The target is BUD32 from Pleosporomycetidae, the kinase-like subunit of the EKC/KEOPS complex, which helps modify tRNA. The binder is a nanobody, numbered sequentially along its chain.

Target sequence: MDNGLIEYPTGFGSKDIVAYGNTGMVCLDAASQTIIKTPHDETHADSLQVERRIYERFEERGGHEGLLRYHGPFDRFGIRLEYAPGFNLCSTLSSRMDISFAQRLRWVQQITDALSFVHSVRVIHGDLTCSNVFLTKELDAKLGDFGGSSLDGSSLLVAVTESHRYPGELLSTHADIFALGSVIYHIMTGTAPYHGLSDEQIDTLFQKSEFPSTISLGPVGQVITKCWQAKYDSAEAVSNDIRGNE

Starting nanobody: QVQLQESGGGLVQPGGSLRLSCAASGFTSGNYVMGWFRQAPGKEREFVAASFLGIGLTNYADSVKGRFTISTDNAKNTVYLQMNSLNSGDTAVYYCAAADIEFVFLRNAFEYNYWGQGTQVTVSS

A model of the two together, with the target as the first chain:
């Protein structure tokens, strides 16, 4: 039965949908191994148009292997991106597969390097979590979901998860680096910082500069704590510190 | 509390059919996607089919396309899985699952917030 309530991207139908939400959908183009990300209609297009402009900025500046490859616009309001057929990193960490320390560090390095590039082209992610990191078939990490991000100082359009929320100015590289600390913690421990505490409790702790212990994590634990303490001036500095501790 | 209750499992011969039901209760507001997953012994839980309540959108795993049909009764908050042409590879515990429509990756079990207890389907010659 034709569902007249849904407007699919040209050439796609319900069988192609791999993700669906209140503002839009994602369809798989199996022949090209790419996805089409599209809003339901013009009134839901704003965040995807922000995301489109950000991917165009990445392409103009040479791209980066830690980002989903951009394949251009699709239809009036959609974009075509690389298909990352693995689940997001949060799902992988939650599935309780035994993930080696080396693999965890590899993801940490890949995400940090991607964020360094993102900041170098005047983009603030604004919602960096393991849920916004996508895995390739080869288990390479790709940072994504820029629909609420800032380009050249534009407003952020996201609600930040409390375990990743910088207690200072959110429209800043410091806020992304703080969230990166929480992502690294999640990757290395398997759970988000202060898992089990309420949002109010987490906010109170972060306002007091109180963070989970990282002593059992060795050198990477020190990197996490420095991210939370705003002791890095850039994501590049985080990346250099990670490499220096190998 | 959202609660999901599966029914309709059982023993069936190869080539036979079964119809699974999942009754949902406790939804307070919003739209939900409802899905079927299955898990055979020693295997990972895998996606079977999903339907979005109220809009008729459906999605199927490749292994069941053309043989299984998901449908809904929105008045009863019930989703059905009609399984035809069953073979031994369909033997599994079948789970009903539901998620709020904020943004859901349909085939990823970890996106679903609510789960039933499962119903056994056995296909044996």
């Amino acid at each position: 039965m034709d569902n007249g309530l849904i407007e699919y991207p040209t050439g796609f139908g319900s069988k192609d949908i791999v993700a669906y939400g209140n503002t839009g959908m994602v369809c798989l183009d199996a022949a090209s191994q790419t996805i089409i990300k599209t809003p339901h209609d013009e009134t839901h297009a704003d965040s995807l148009q922000v995301e489109r402009r950000i991917y165009e900025r990445f392409e103009e500046r040479g791209g980066h292997e830690g980002l989903l490859r951009y394949h251009g616009p699709f239809d009036r309001f959609g974009i075509r991106l690389e298909y990352a057929p693995g689940f997001n990193l949060c799902s992988t960490l939650s599935s309780r597969m035994d993930i080696s320390f080396a693999q965890r560090l590899r993801w940490v390095q890949q995400i940090t390097d991607a964020l360094s590039f993102v900041h170098s082209v005047r983009v603030i992610h604004g919602d960096l979590t393991c849920s916004n990191v996508f895995l390739t078939k080869e288990l390479d990490a790709k940072l994504g979901d820029f629909g609420g991000s800032s380009l050249d100082g534009s407003s952020l359009l996201v609600a930040v998860t409390e375990s990743h929320r910088y207690p200072g100015e959110l429209l800043s590289t410091h806020a992304d680096i703080f969230a990166l600390g929480s992502v690294i913690y999640h990757i290395m421990t398997g759970t988000a910082p202060y898992h089990g505490l309420s949002d109010e409790q987490i906010d109170t702790l972060f306002q007091k500069s109180e963070f989970p212990s990282t002593i059992s994590l060795g050198p990477v634990g020190q990197v996490i704590t420095k991210c939370w303490q705003a002791k890095y001036d850039s994501a590049e500095a985080v990346s250099n510190d990670i490499r220096g501790n190998e | 509390q959202v609660q999901l209750q599966e029914s309709g499992g059982g023993l069936v011969q190869p080539g036979g059919s079964l119809r699974l039901s999942c009754a949902a209760s406790g939804f307070t507001s919003g739209n939900y996607v409802m899905g079927w997953f299955r898990q055979a012994p020693g295997k990972e839980r895998e996606f079977v089919a999903a339907s979005f309540l109220g809009i008729g959108l459906t999605n199927y795993a490749d292994s069941v396309k053309g043989r299984f049909t998901i449908s809904t009764d929105n008045a009863k908050n019930t989703v059905y899985l009609q399984m035809n042409s069953l073979n031994s590879g369909d033997t599994a515990v079948y789970y009903c699952a539901a998620a709020d429509i904020e943004f859901v990756f349909l085939r990823n079990a970890f996106e679903y917030n609510y789960w039933g207890q499962g119903t056994q389907v056995t296909v044996s010659s």

The site centers on a target strand running from Val18 to Gly21, with adjoining loops and a helix carrying Ser91, Ser94 and Ser95. The nanobody's CDR3 pairs with the strand through backbone hydrogen bonds, while its CDR2 sits against target Tyr20. All structures and binding effects here are computed, and none is measured. Each round mutates the best design so far, called the reference.

When round 1 puts tyrosine in place of both Phe105 and Phe110 in CDR3, predicted affinity holds. Ring 105 stays on target Ala19 and trades Phe134 for Val18. Ring 110 keeps target Ser91 and Ser95 but leaves Ser94. The added hydroxyls find no hydrogen-bond partner, and the starting design remains the reference.

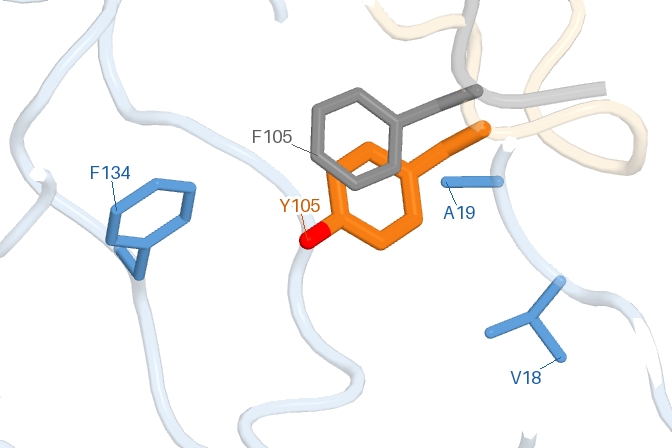
Tyrosine in place of Phe105 near target Val18, Ala19 and Phe134, with the old side chain gray, the new one orange and the target blue. Only one of the repeated predictions is pictured each time, with dashes for its possible hydrogen bonds; some don't hold up in repeat predictions, and the text doesn't count them.

Round 2, a quick pass on tyrosine in place of Phe110 alone, seems binding-neutral in the model. The ring again lies on target Ser91 and Ser95 and gives up Ser94, apparently at little cost. The mutation is not kept.

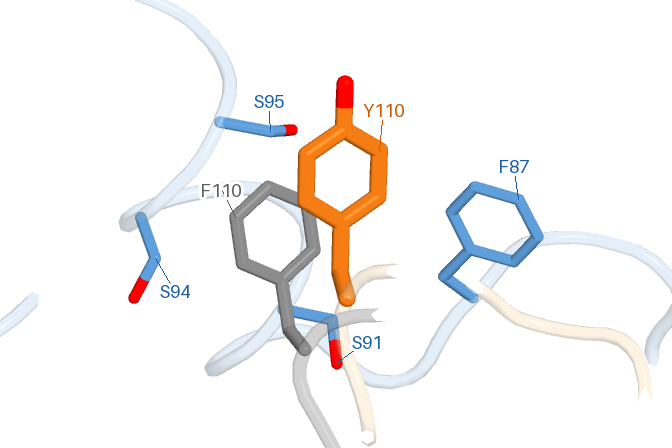
Tyrosine in place of Phe110 near target Ser91, Ser94 and Ser95.

With arginine in place of Leu106 and histidine in place of Asn108, the round 3 binder is predicted to underperform the reference. Leu106 makes a backbone hydrogen bond with target Val18, and Asn108 rests on target Phe87 and hydrogen-bonds to Ser91. The variant cannot be placed reliably, so its contacts are unknown and neither mutation can be singled out. Both are dropped.

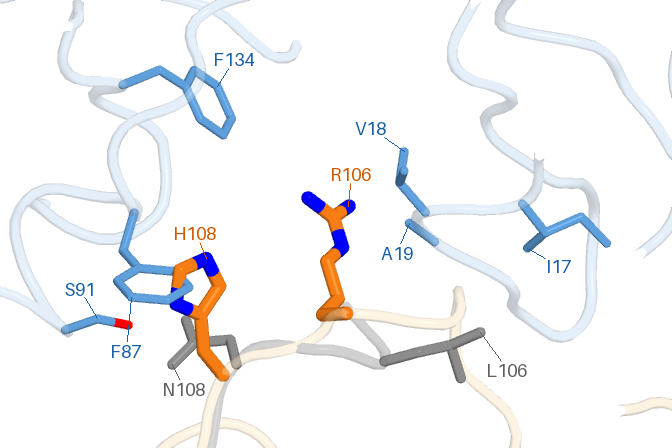
Arginine in place of Leu106 and histidine in place of Asn108, laid onto the reference pose near target Val18, Phe87 and Ser91.

The round 4 variant, with only tyrosine in place of Phe105, is expected to be just as able to bind. The ring keeps target Ala19 and loses Phe134. Elsewhere, binder Ile101 gains contact with target Asn22 while binder Leu57 leaves target Tyr8. The reference stands.

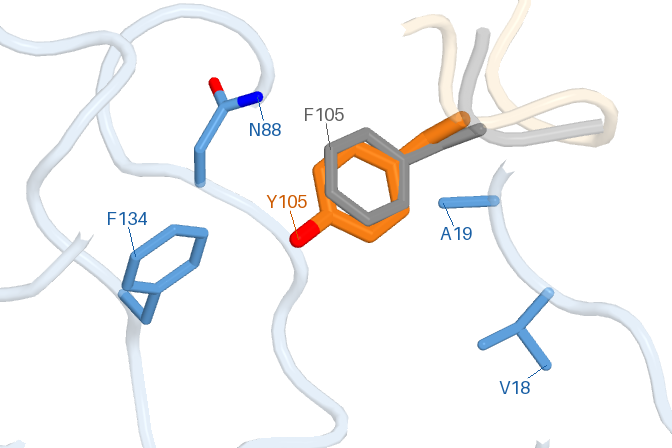
Tyrosine in place of Phe105 near target Val18, Ala19 and Phe134.

Round 5 has histidine in place of Ile55 in CDR2, and honestly, it looks like a large improvement in predicted binding. Isoleucine rests on target Tyr20, whereas histidine only grazes Asn3, Ile6 and Tyr20, which hardly explains the gain. The shifts elsewhere may matter more. CDR2 lets go of target Tyr8 and Ser14, while in CDR3, Ile101 pairs its backbone with target Asn22, Glu102 meets target Thr23, and Phe103 reaches target Lys37. This becomes the reference.

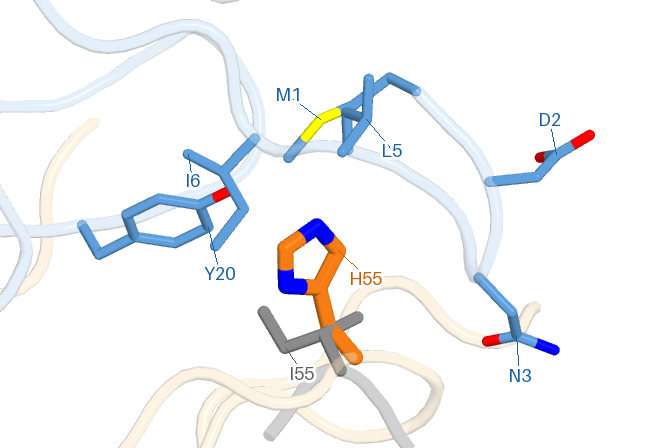
Histidine in place of Ile55 near target Asn3, Ile6 and Tyr20.

When round 6 puts proline in place of Val33 in CDR1, predicted affinity falls. Valine brushes target Tyr20 and Gly21, and proline brushes only Tyr20. Binder Glu102 and Glu111 gain hydrogen bonds to target Thr23 and Ser91, respectively, but Ile101 loses its backbone bond to target Asn22. Proline's rigid backbone may disturb how the neighboring CDR3 sits. Valine stays.

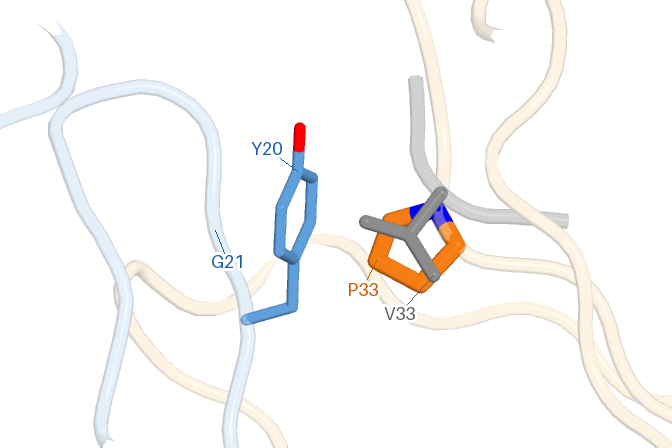
Proline in place of Val33 near target Tyr20 and Gly21.

Round 7, another pass on tyrosine in place of both Phe105 and Phe110, seems to help computed binding. Ring 105 lies on target Val18 and Ala19 before and after, and ring 110 keeps target Ser91 and Ser94 while leaving Ser95. These contacts do not explain the gain or assign it to either tyrosine. The same pair is neutral in round 1, so its value may depend on the seating that comes with His55. Both tyrosines join the reference.

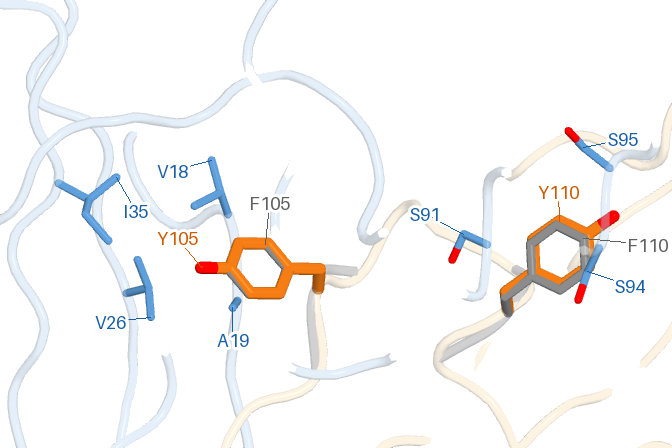
Tyrosines in place of Phe105 and Phe110 near target Val18, Ala19, Ser91 and Ser94.

With phenylalanine in place of His55, the round 8 binder is predicted to trail the reference. Histidine lightly touches target Gly4, Ile6 and Tyr20, while phenylalanine settles on Ile6 alone. Since histidine outranks both isoleucine and phenylalanine, this spot probably prefers a polar ring to a purely hydrophobic group. His55 stays.

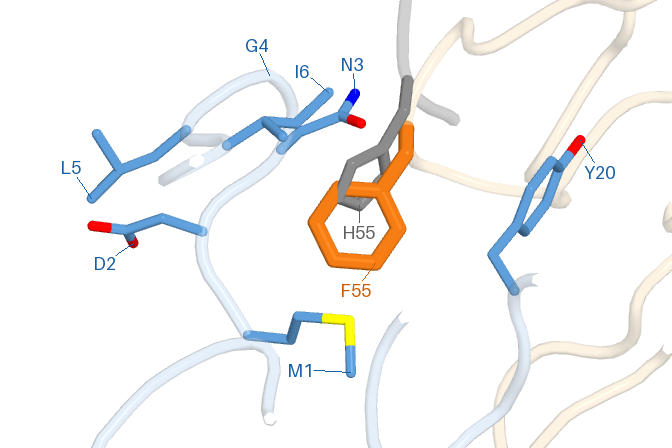
Phenylalanine in place of His55 near target Gly4, Ile6 and Tyr20.

The round 9 variant, with histidine in place of Asn59 in CDR2 and tryptophan in place of Phe103, is expected to be less able to bind. Asn59 only skims target Ile17, whereas histidine hydrogen-bonds to the backbone of target Ser14 and Ile17 and leans on Lys15. Tryptophan covers the same target patch as phenylalanine, Thr23 through Val26 plus Lys37. However, binder Ile101 and Glu102 lose their backbone bonds to target Asn22 and Thr23. Either mutation could be pulling CDR3 out of position, and neither is kept.

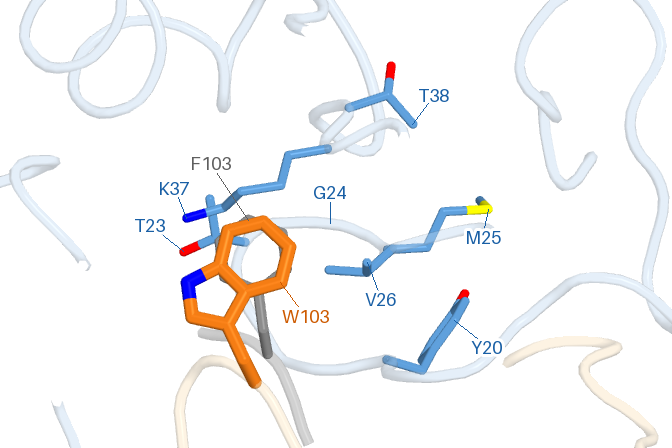
Tryptophan in place of Phe103 near target Thr23, Gly24, Met25, Val26 and Lys37.

Round 10 has valine in place of Tyr105 and glutamine in place of Tyr110, and it looks like a large step backward in predicted binding. Valine scarcely reaches target Val18 and Ala19, which the ring covers, and glutamine keeps target Ser91 but loses Ser94. Binder Glu102 also loses its backbone bond to target Thr23, and Phe103 leaves that residue. Thinner packing is a plausible cause, though the two mutations cannot be separated. Both are dropped.

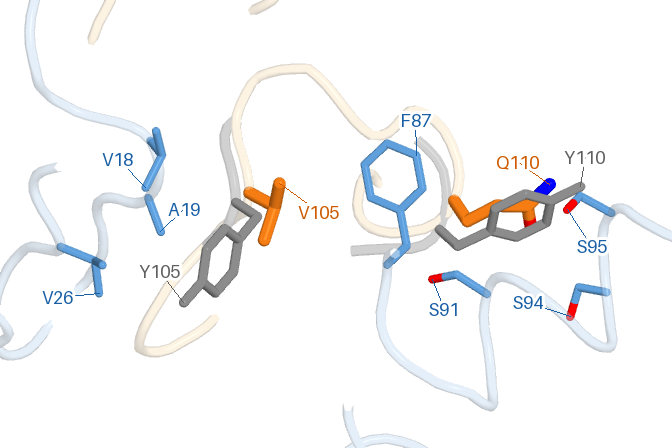
Valine in place of Tyr105 and glutamine in place of Tyr110 near target Val18, Ala19, Ser91 and Ser94.

When round 11 puts lysine in place of Ile101, predicted affinity rises sharply. The backbone bond to target Asn22 persists, and neighboring binder Glu102 gains a hydrogen bond to target Ser47. Lysine forms no salt bridge with the target, so its effect may be indirect: a flexible, charged side chain may suit this polar loop and let Glu102 settle. This is the new reference.

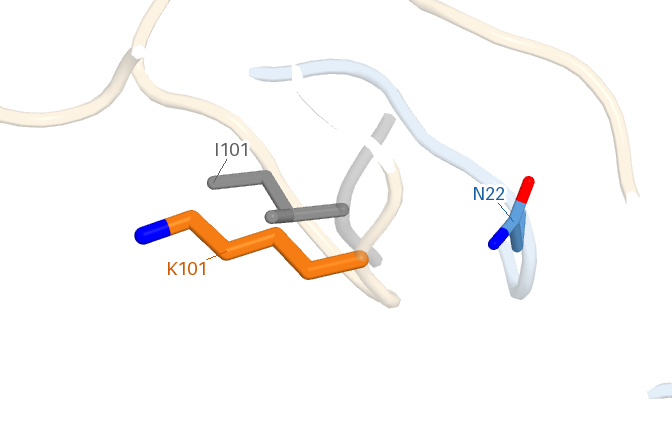
Lysine in place of Ile101 near target Asn22.

Round 12, a quick pass on serine in place of Gly30 in CDR1 and isoleucine in place of Tyr110, seems to hurt modelled binding. Position 30 has no lasting target contact either way. Isoleucine keeps target Ser91 and trades Ser94 for Cys90. Binder Tyr105 and Glu111 pick up target Phe87, while binder Leu57 leaves target Ile17. The contacts identify no clear cause, and neither mutation is kept.

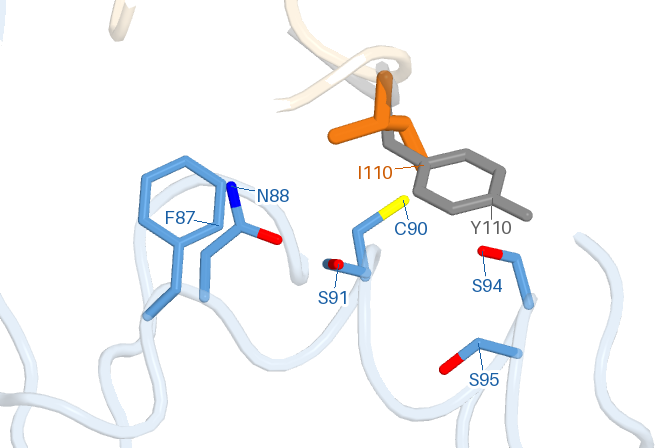
Isoleucine in place of Tyr110 near target Cys90, Ser91 and Ser94.

With tyrosine in place of Phe103, the round 13 binder is predicted to match the reference. The ring still covers target Thr23 through Val26 and Lys37, though it loses Leu48. The hydroxyl appears tolerated but makes no hydrogen bond, and Phe103 stays.

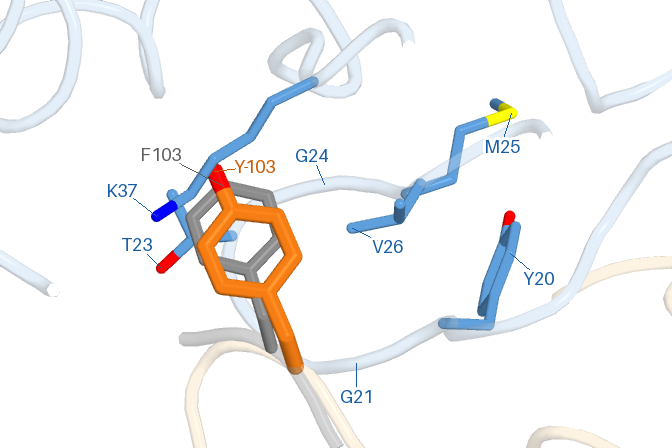
Tyrosine in place of Phe103 near target Thr23, Met25, Val26 and Lys37.

The round 14 variant, with threonine in place of Gly56 in CDR2, is expected to bind about as well as the reference. Glycine grazes target Ile6, and threonine grazes Gly4 too. The hydrogen bond that binder His55 now makes to target Tyr20 is lost without evident penalty, so that bond alone is unlikely to explain histidine's value. Gly56 stays.

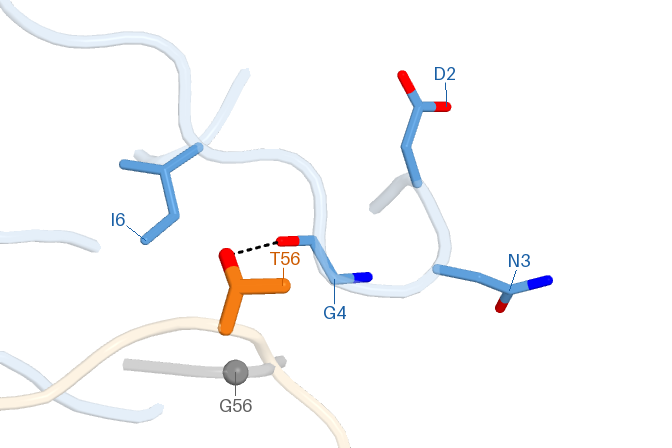
Threonine in place of Gly56 near target Gly4 and Ile6.

Round 15 has arginine in place of Tyr105, and honestly, the prediction looks like a large step backward. Arginine abandons target Val18 and Ala19 for Phe134. In CDR2, His55 loses its bond to target Tyr20 and Leu57 leaves target Ile17. A flexible, charged chain is probably a poor substitute for a ring on this nonpolar patch. Tyr105 stays.

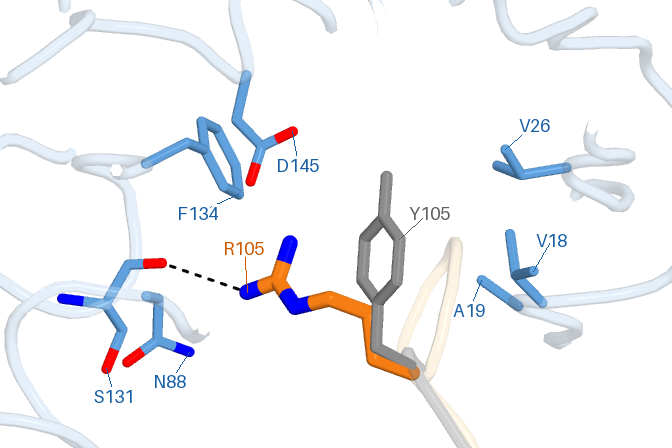
Arginine in place of Tyr105 near target Val18, Ala19 and Phe134.

When round 16 puts serine in place of Tyr110, predicted affinity holds. Tyrosine lies on target Ser91 and Ser94, while serine only brushes Asn88 and Ser91. The ring thus appears dispensable, which hints, without proof, that valine at 105 is the costlier mutation in round 10. The reference is unchanged.

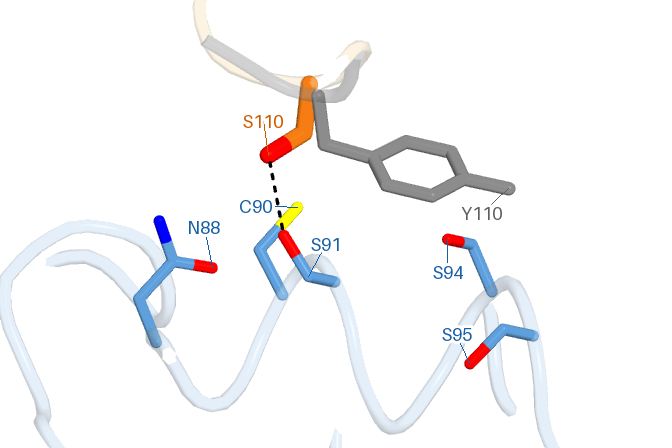
Serine in place of Tyr110 near target Asn88, Ser91 and Ser94.

The best design overall comes from round 11 and carries His55, Lys101, Tyr105 and Tyr110. It is predicted to bind far better than the start, with a confidently modelled interface.

Final nanobody: QVQLQESGGGLVQPGGSLRLSCAASGFTSGNYVMGWFRQAPGKEREFVAASFLGHGLTNYADSVKGRFTISTDNAKNTVYLQMNSLNSGDTAVYYCAAADKEFVYLRNAYEYNYWGQGTQVTVSS

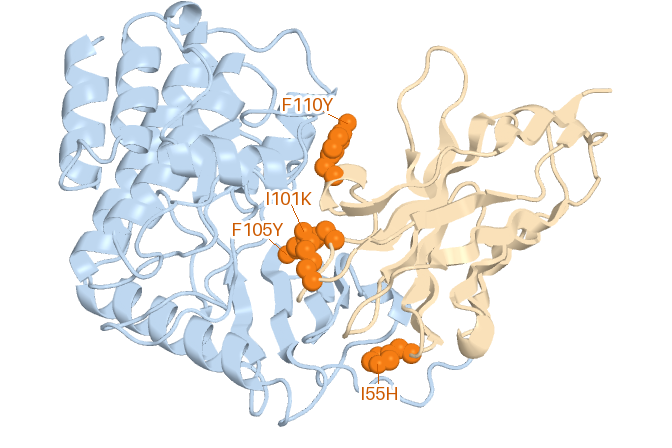
The final complex, with the target pale blue, the binder pale orange and side chains that differ from the start as orange spheres.

The predictions favor a CDR3 whose backbone follows the target closely, with binder Leu106 bonded to target Val18, Val104 to Tyr20, and Lys101 and Glu102 to the loop at Asn22 and Thr23. Along this stretch they favor lysine over isoleucine at 101, phenylalanine or tyrosine at 103 against target Thr23 through Val26 and Lys37, and an aromatic ring at 105 over target Val18 and Ala19. In CDR2, Phe52 and Leu57 lie against target Tyr20, and histidine is preferred at 55. Binder Asn108 and Glu111 hydrogen-bond to target Ser91 and Asn88, respectively, while positions 56 and 110 tolerate small polar residues.

The predictions argue against arginine at 105, purely hydrophobic side chains at 55, proline at 33, and changes that loosen the backbone pairing with target Asn22 and Thr23. Valine at 105, tryptophan at 103 and the other mutations seen only in unfavorable pairs deserve caution, though their separate effects remain unknown.